# Shaping a nanobody against a bacterial toxin

The starting design is a 116-residue nanobody that sits against a helix of a bacterial toxin and reaches across to a neighbouring strand.

Target sequence: MYELSLAAAEDIETIFVESIARFGVQQTEVYVEDLQNCLLLLGEHPGMGRIADDIRTDYRAFPHQSHVIYYQEEADRIFVVRVLHKHMDAINTFQLFSGVGPSQAIDI

Starting nanobody: QVQLQESGGGLVQAGGSLRLSCVASGRISSTDPMVWFRQAPGKERKFVAAILGLSTNYAESVKGRFTISRDNAKNTVHLQMNSLKPEDTAVYYCHSLVGSTREEYWGKGTQVTVSS

Predicted structure:
């Protein structure tokens, strides 16, 4: 099983909208099905992703097409933190998203 | 509803190559993920390689040596294993998580033994 953070759900929605605009509805449906299958597979086998300690302790990362799925392993599921384009600076993005900068921390 | 059958295992010297095949039958789609796992004696089953749609993924220990590919016309997935090492010795299992029902299917495994 998998659970999406609010940010990951927004990431996926953005990917979906952009994919429709670029490739049309039919190709986007295939892409979305492939992404869902990937998330389900990771939920069953969390160890498939690499350990991503370079970004944050207890994070794992799994590449899927042009994106990278960042997640944490929980007892009976994965928690998907973000789905970012492979060319994004993940370290900088997670600092901004998590609020770990000098001013605040937020609970995710 | 789905049956997976591995083949192509055997004994090979270190540095050699093997090509594993997994034939899928039953209600399986070309969009269902196909995954290779392996299990060495006394160890947990570990991820080797996956093909999900057009995406391929590999465990770090096999990157650059193993290649996963899919022949949708034959419902067959292949694992080309090059530059084999004794550490690659294991039973190799084909696995799929089938679509909307999320049913797990496993093959019976094929033994790969790499001698030094």

Numbering runs sequentially along each chain, not by an antibody scheme. All structures and binding outcomes here are computed, not measured.

The nanobody's CDR1 and CDR3 loops cover the target helix around Asn37, Leu40 and Leu41. CDR2 extends to the target's Phe62 and Gln65, while framework aromatics meet its His45 and Met48. Each round makes substitutions in the template, meaning the best nanobody so far.

## 1. R102M

Suppose someone claims that R102M, in CDR3, improves on the template. Do you agree? The prediction disagrees: it binds far worse. Arg102 rests against the target's Met1 and Leu40, whereas the methionine variant has no reliable placement. Losing the positive charge may be responsible.

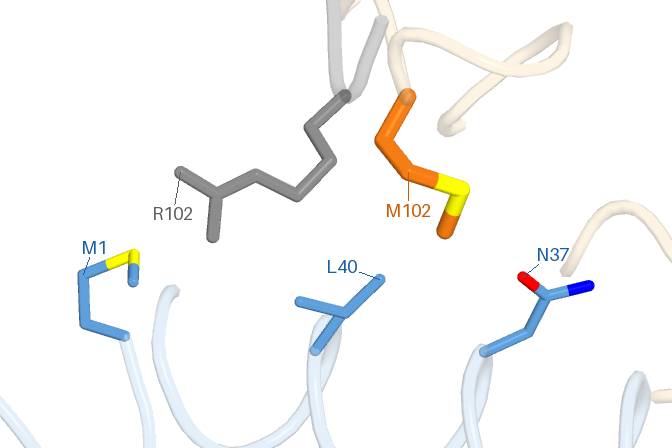
R102M laid onto the earlier pose, with the old side chain gray, the new one orange, and target Met1, Asn37 and Leu40 blue. Here and below, any dashes link polar atoms that lie close in one sampled model; only those that persist from model to model count as bonds in the text.

## 2. L54F

Is the CDR2 variant L54F tighter or looser than the template? Neither: predicted affinity is about the same. Neither side chain keeps steady contact with the target, so the ring probably has little to add.

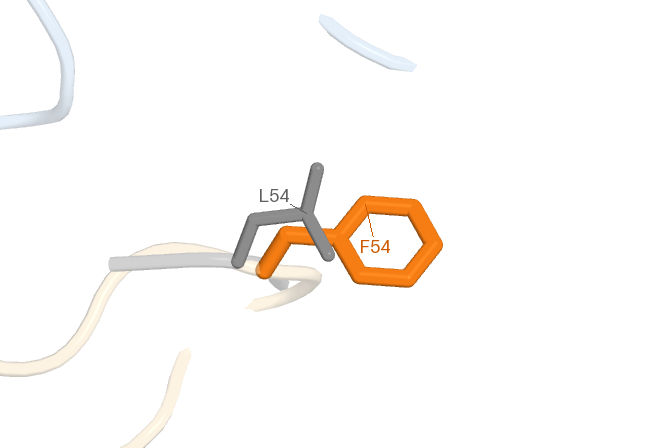
L54F, with no target residue near enough to draw.

## 3. T56I+R102K

Does T56I+R102K raise, lower or preserve binding? It raises predicted binding and becomes the template. Position 56 in CDR2 makes no steady contact before or after. Lys102 keeps arginine's contact with target Leu40, leaves Met1, and adds a salt bridge to Glu33 and a hydrogen bond to Asn37. This round alone cannot divide the credit.

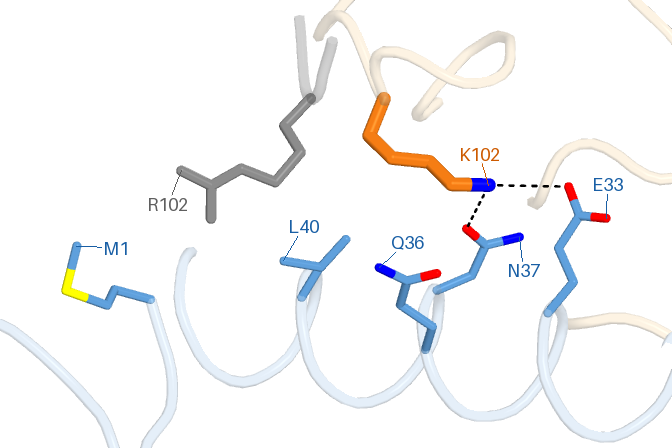
R102K beside target Met1, Glu33, Gln36, Asn37 and Leu40.

## 4. L97F

Would you agree that L97F, in CDR3, makes a better binder? The model says it binds worse. Leu97 spans the target's Leu40 and Leu41; phenylalanine trades Leu41 for Glu44, and the nanobody's Lys102 loses its Asn37 and Leu40 contacts. The ring seems to fit this hydrophobic patch poorly.

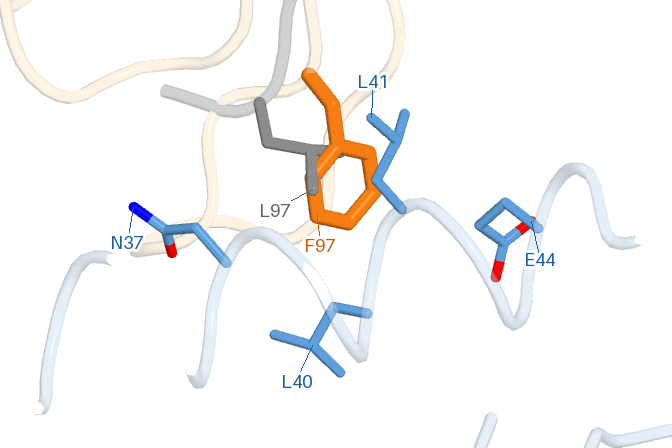
L97F beside target Asn37, Leu40, Leu41 and Glu44.

## 5. V35T+N57Y

Does V35T+N57Y bind more tightly or more loosely? More loosely, by prediction. In CDR1, polar threonine only grazes target Leu41, which valine packs against. In CDR2, tyrosine keeps target Phe62 and reaches Cys38 and His64, but gives up asparagine's hydrogen bond to the Pro63 backbone. Either substitution could be responsible.

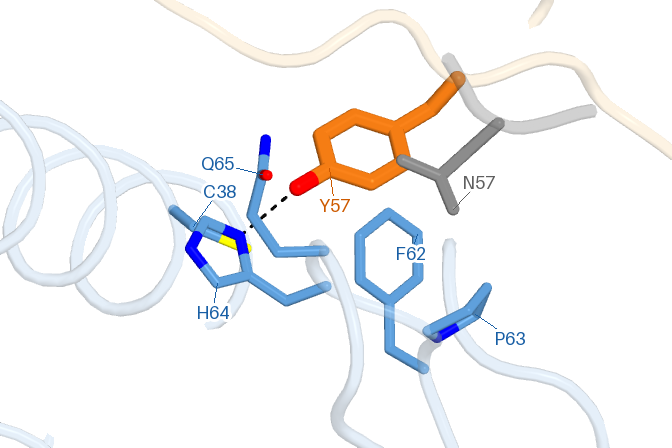
N57Y beside target Cys38, Phe62, Pro63, His64 and Gln65.

## 6. L97T

Consider L97T: does binding rise, fall or hold? Computed binding falls sharply. Threonine loses target Leu40 and scarcely reaches Leu41, and the nanobody's His95 loses its hydrogen bond to target His45. A short, polar side chain probably cannot cover the two leucines.

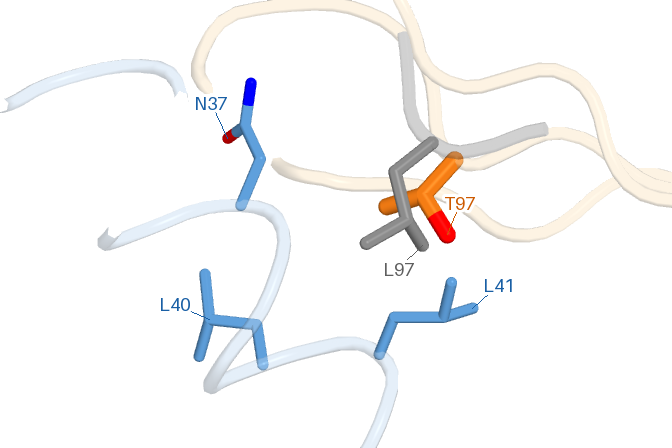
L97T beside target Asn37, Leu40 and Leu41.

## 7. L97P

Is it fair to claim that L97P beats the template? No, it is predicted to bind far worse. Proline keeps target Leu41 but loses Leu40, and new hydrogen bonds from the CDR2 backbone to target Asp34 do not compensate. All three replacements of Leu97 lose one of the two leucines, suggesting that spanning both matters.

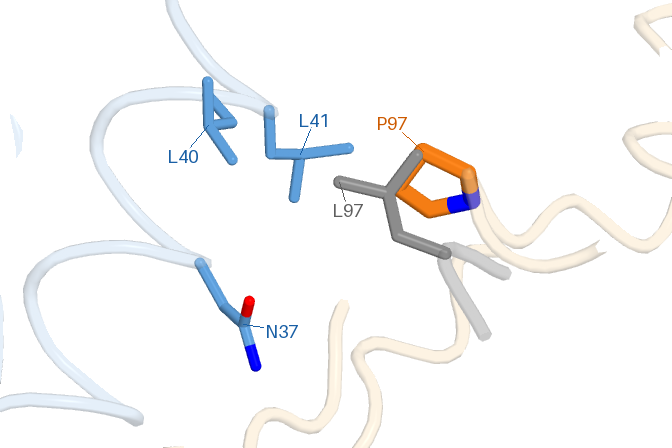
L97P beside target Asn37, Leu40 and Leu41.

## 8. L52D

Is the CDR2 variant L52D tighter or looser? Far looser, in the model. Leu52 nestles among the target's Cys38, Leu41 and Phe62. Aspartate abandons them, hydrogen-bonds to Asn37 and lands beside Asp34. Lost hydrophobic packing and repulsion between like charges probably both contribute.

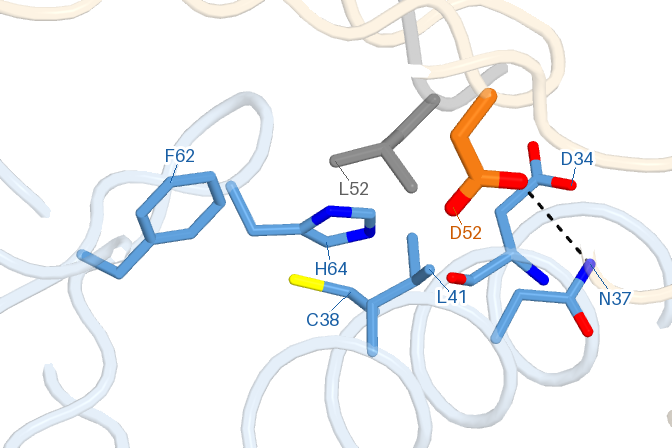
L52D beside target Asp34, Asn37, Cys38, Leu41, Phe62 and His64.

## 9. L54F

On the current template, does L54F raise, lower or preserve binding? It roughly preserves predicted binding, and the template stays. Leucine only brushes target Asp34 and Gln65; phenylalanine brushes these and Val30. The position appears peripheral.

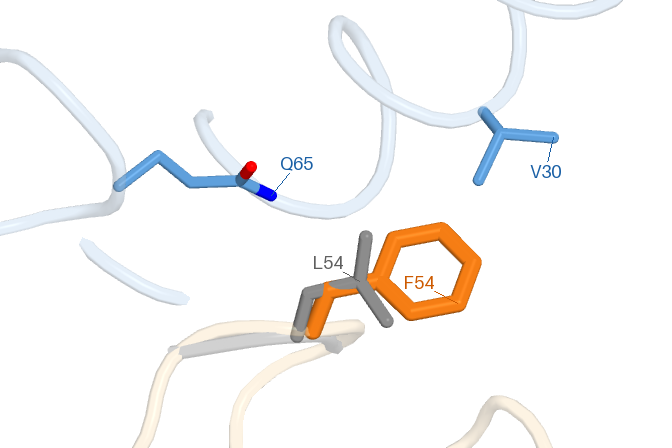
L54F beside target Val30 and Gln65.

## 10. K102R

Would you accept the claim that K102R improves binding? The calculation rejects it: the variant binds worse. Arginine keeps target Leu40 but lacks lysine's links to Glu33 and Asn37. Because Ile56 stays in place, this round isolates lysine's advantage. Its compact charged tip may fit here better than arginine's broad one.

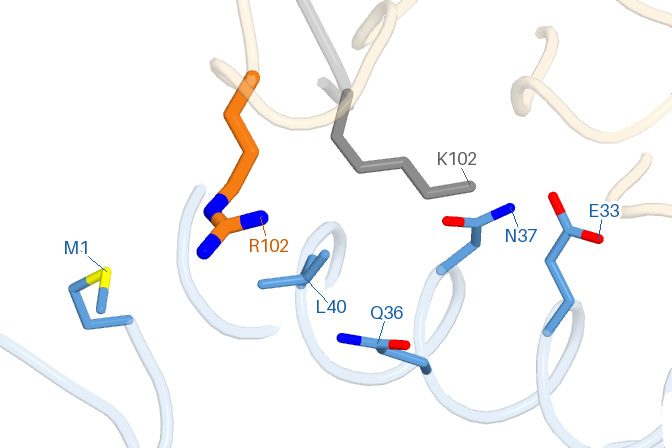
K102R beside target Met1, Glu33, Gln36, Asn37 and Leu40.

## 11. S55P+E104W

Is S55P+E104W a tighter or a looser binder? It is predicted to be far looser. In CDR2, Ser55 touches target His64 and hydrogen-bonds to the Gln65 backbone, while in CDR3, Glu104 lies against the like-charged target Glu44. Proline removes a hydrogen-bond donor and tryptophan swaps charge for bulk, but the variant has no dependable pose, so the cause stays unresolved.

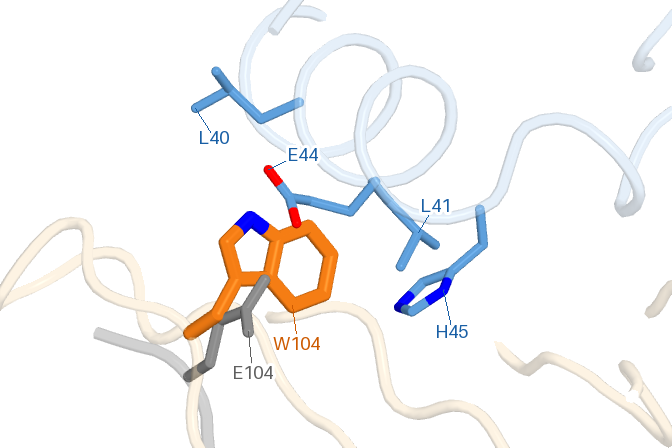
E104W beside target Leu40, Leu41, Glu44 and His45.

## 12. P33I

Consider P33I, in CDR1: does binding go up, go down or stay level? Modelled binding drops steeply. Both side chains touch target Asn37 and Leu41, so direct contacts do not explain it. Two framework phenylalanines and Lys102 each lose a contact, hinting that proline's rigidity helps seat the nanobody.

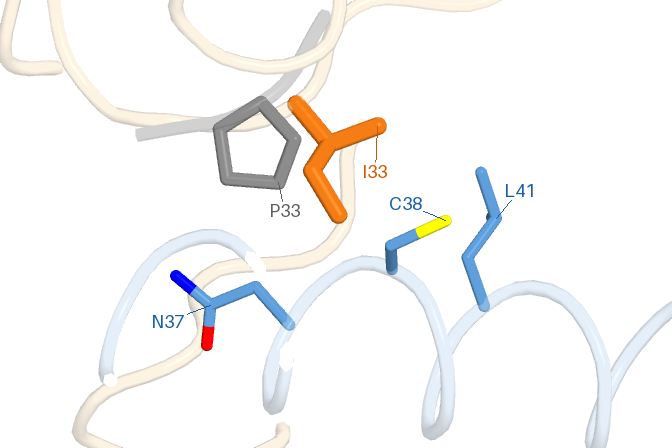
P33I beside target Asn37, Cys38 and Leu41.

## 13. V35P

Do you agree that V35P makes a better binder? The prediction agrees, and it becomes the template. Proline, like valine, packs against target Leu41. Elsewhere, the nanobody's Thr31 gains a hydrogen bond to target Glu33, while its Phe47 and Lys102 each lose a contact. These mixed shifts give no clear explanation, though proline may stiffen the backbone while staying nonpolar.

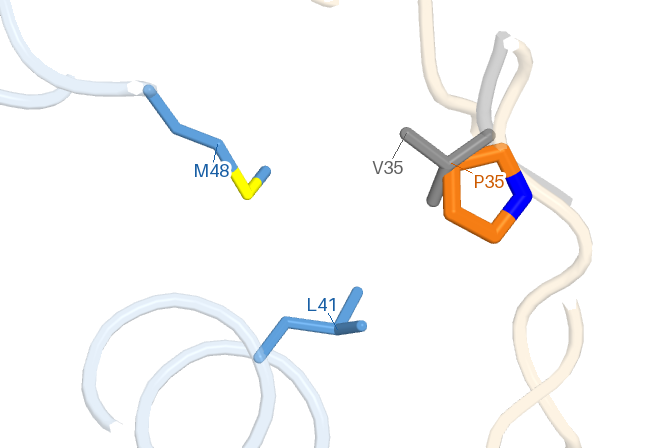
V35P beside target Leu41 and Met48.

## 14. L52I

Is L52I tighter or looser than the template? Tighter, by prediction, so it is carried forward. Isoleucine keeps leucine's contacts with target Cys38, Leu41 and Phe62 and adds His64. Its different branching seems to fill this largely hydrophobic site more completely.

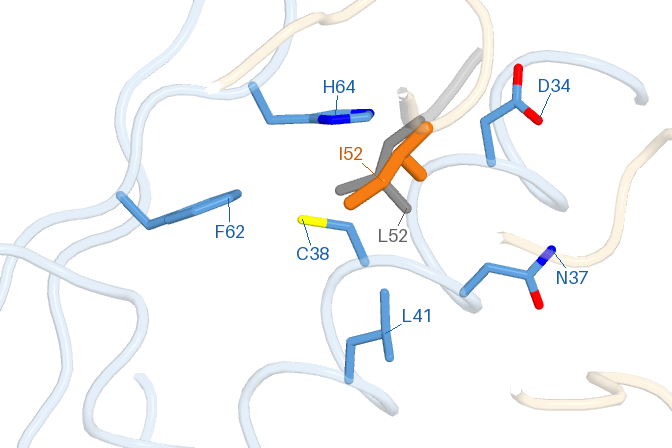
L52I beside target Asp34, Asn37, Cys38, Leu41, Phe62 and His64.

## 15. G99N

Does G99N, in CDR3, raise, lower or preserve binding? Expected binding is about unchanged, and the template stays. Glycine skims target Asn37 and Leu40; asparagine hydrogen-bonds to Asn37, while the nanobody's Thr31 stops packing against target Glu33. The new bond may merely replace bonds to water.

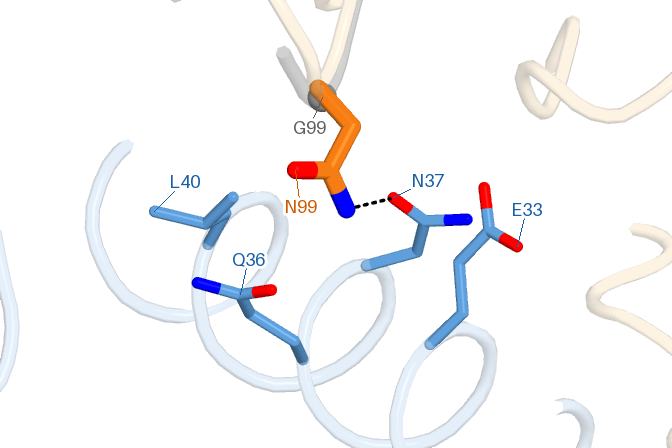
G99N beside target Glu33, Gln36, Asn37 and Leu40.

## 16. G53I

Would you agree that G53I, in CDR2, improves on the template? The model disagrees: it binds far worse. Glycine hardly meets target Asp34, whereas isoleucine presses against Val30, Glu33 and Asp34. The neighbouring Ile52 loses target Leu41, Phe62 and His64, so the added bulk probably pulls the loop out of its hydrophobic seat.

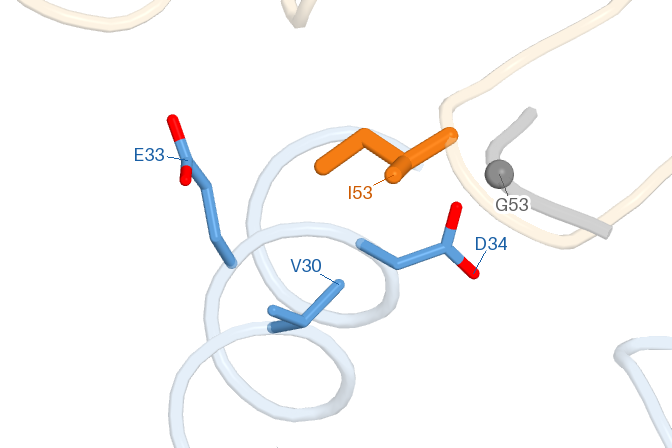
G53I beside target Val30, Glu33 and Asp34.

## The resulting design

The best design carries V35P+L52I+T56I+R102K. It is predicted to bind far better than the start, with a confidently modelled interface.

Final nanobody: QVQLQESGGGLVQAGGSLRLSCVASGRISSTDPMPWFRQAPGKERKFVAAIIGLSINYAESVKGRFTISRDNAKNTVHLQMNSLKPEDTAVYYCHSLVGSTKEEYWGKGTQVTVSS

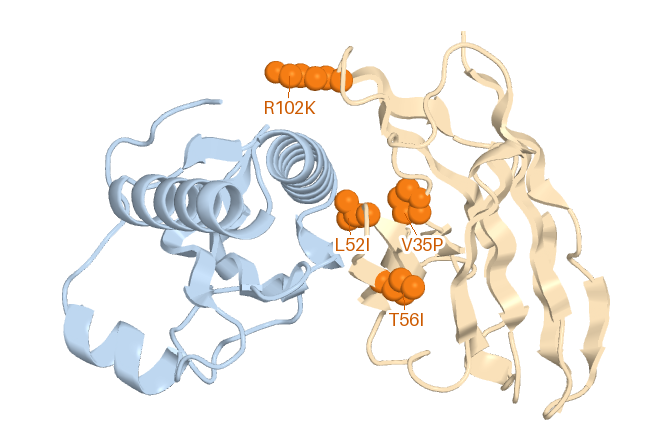
The final complex, with the target pale blue, the nanobody pale orange and the changed side chains as orange spheres.

## What this target wants

The predictions favor close nonpolar packing around the target's Leu41. On the nanobody, that means prolines at 33 and 35, leucine at 97 to span target Leu40 and Leu41, and isoleucine at 52 to reach target Cys38, Phe62 and His64. They also favor lysine at 102, although in the final model it keeps its packing against target Leu40 and not the salt bridge.

Around this core, the nanobody's Thr31, Ser55, Asn57 and His95 supply hydrogen bonds, and its Phe37, Phe47 and Trp106 cover target His45, Met48 and Phe62. None of these was changed alone. Positions 54 and 99 tolerate the substitutions tried.

The predictions argue against an acid at 52, bulk at 53, methionine at 102, and replacing Pro33 or Leu97. Added contacts seem to help little when they displace the core packing.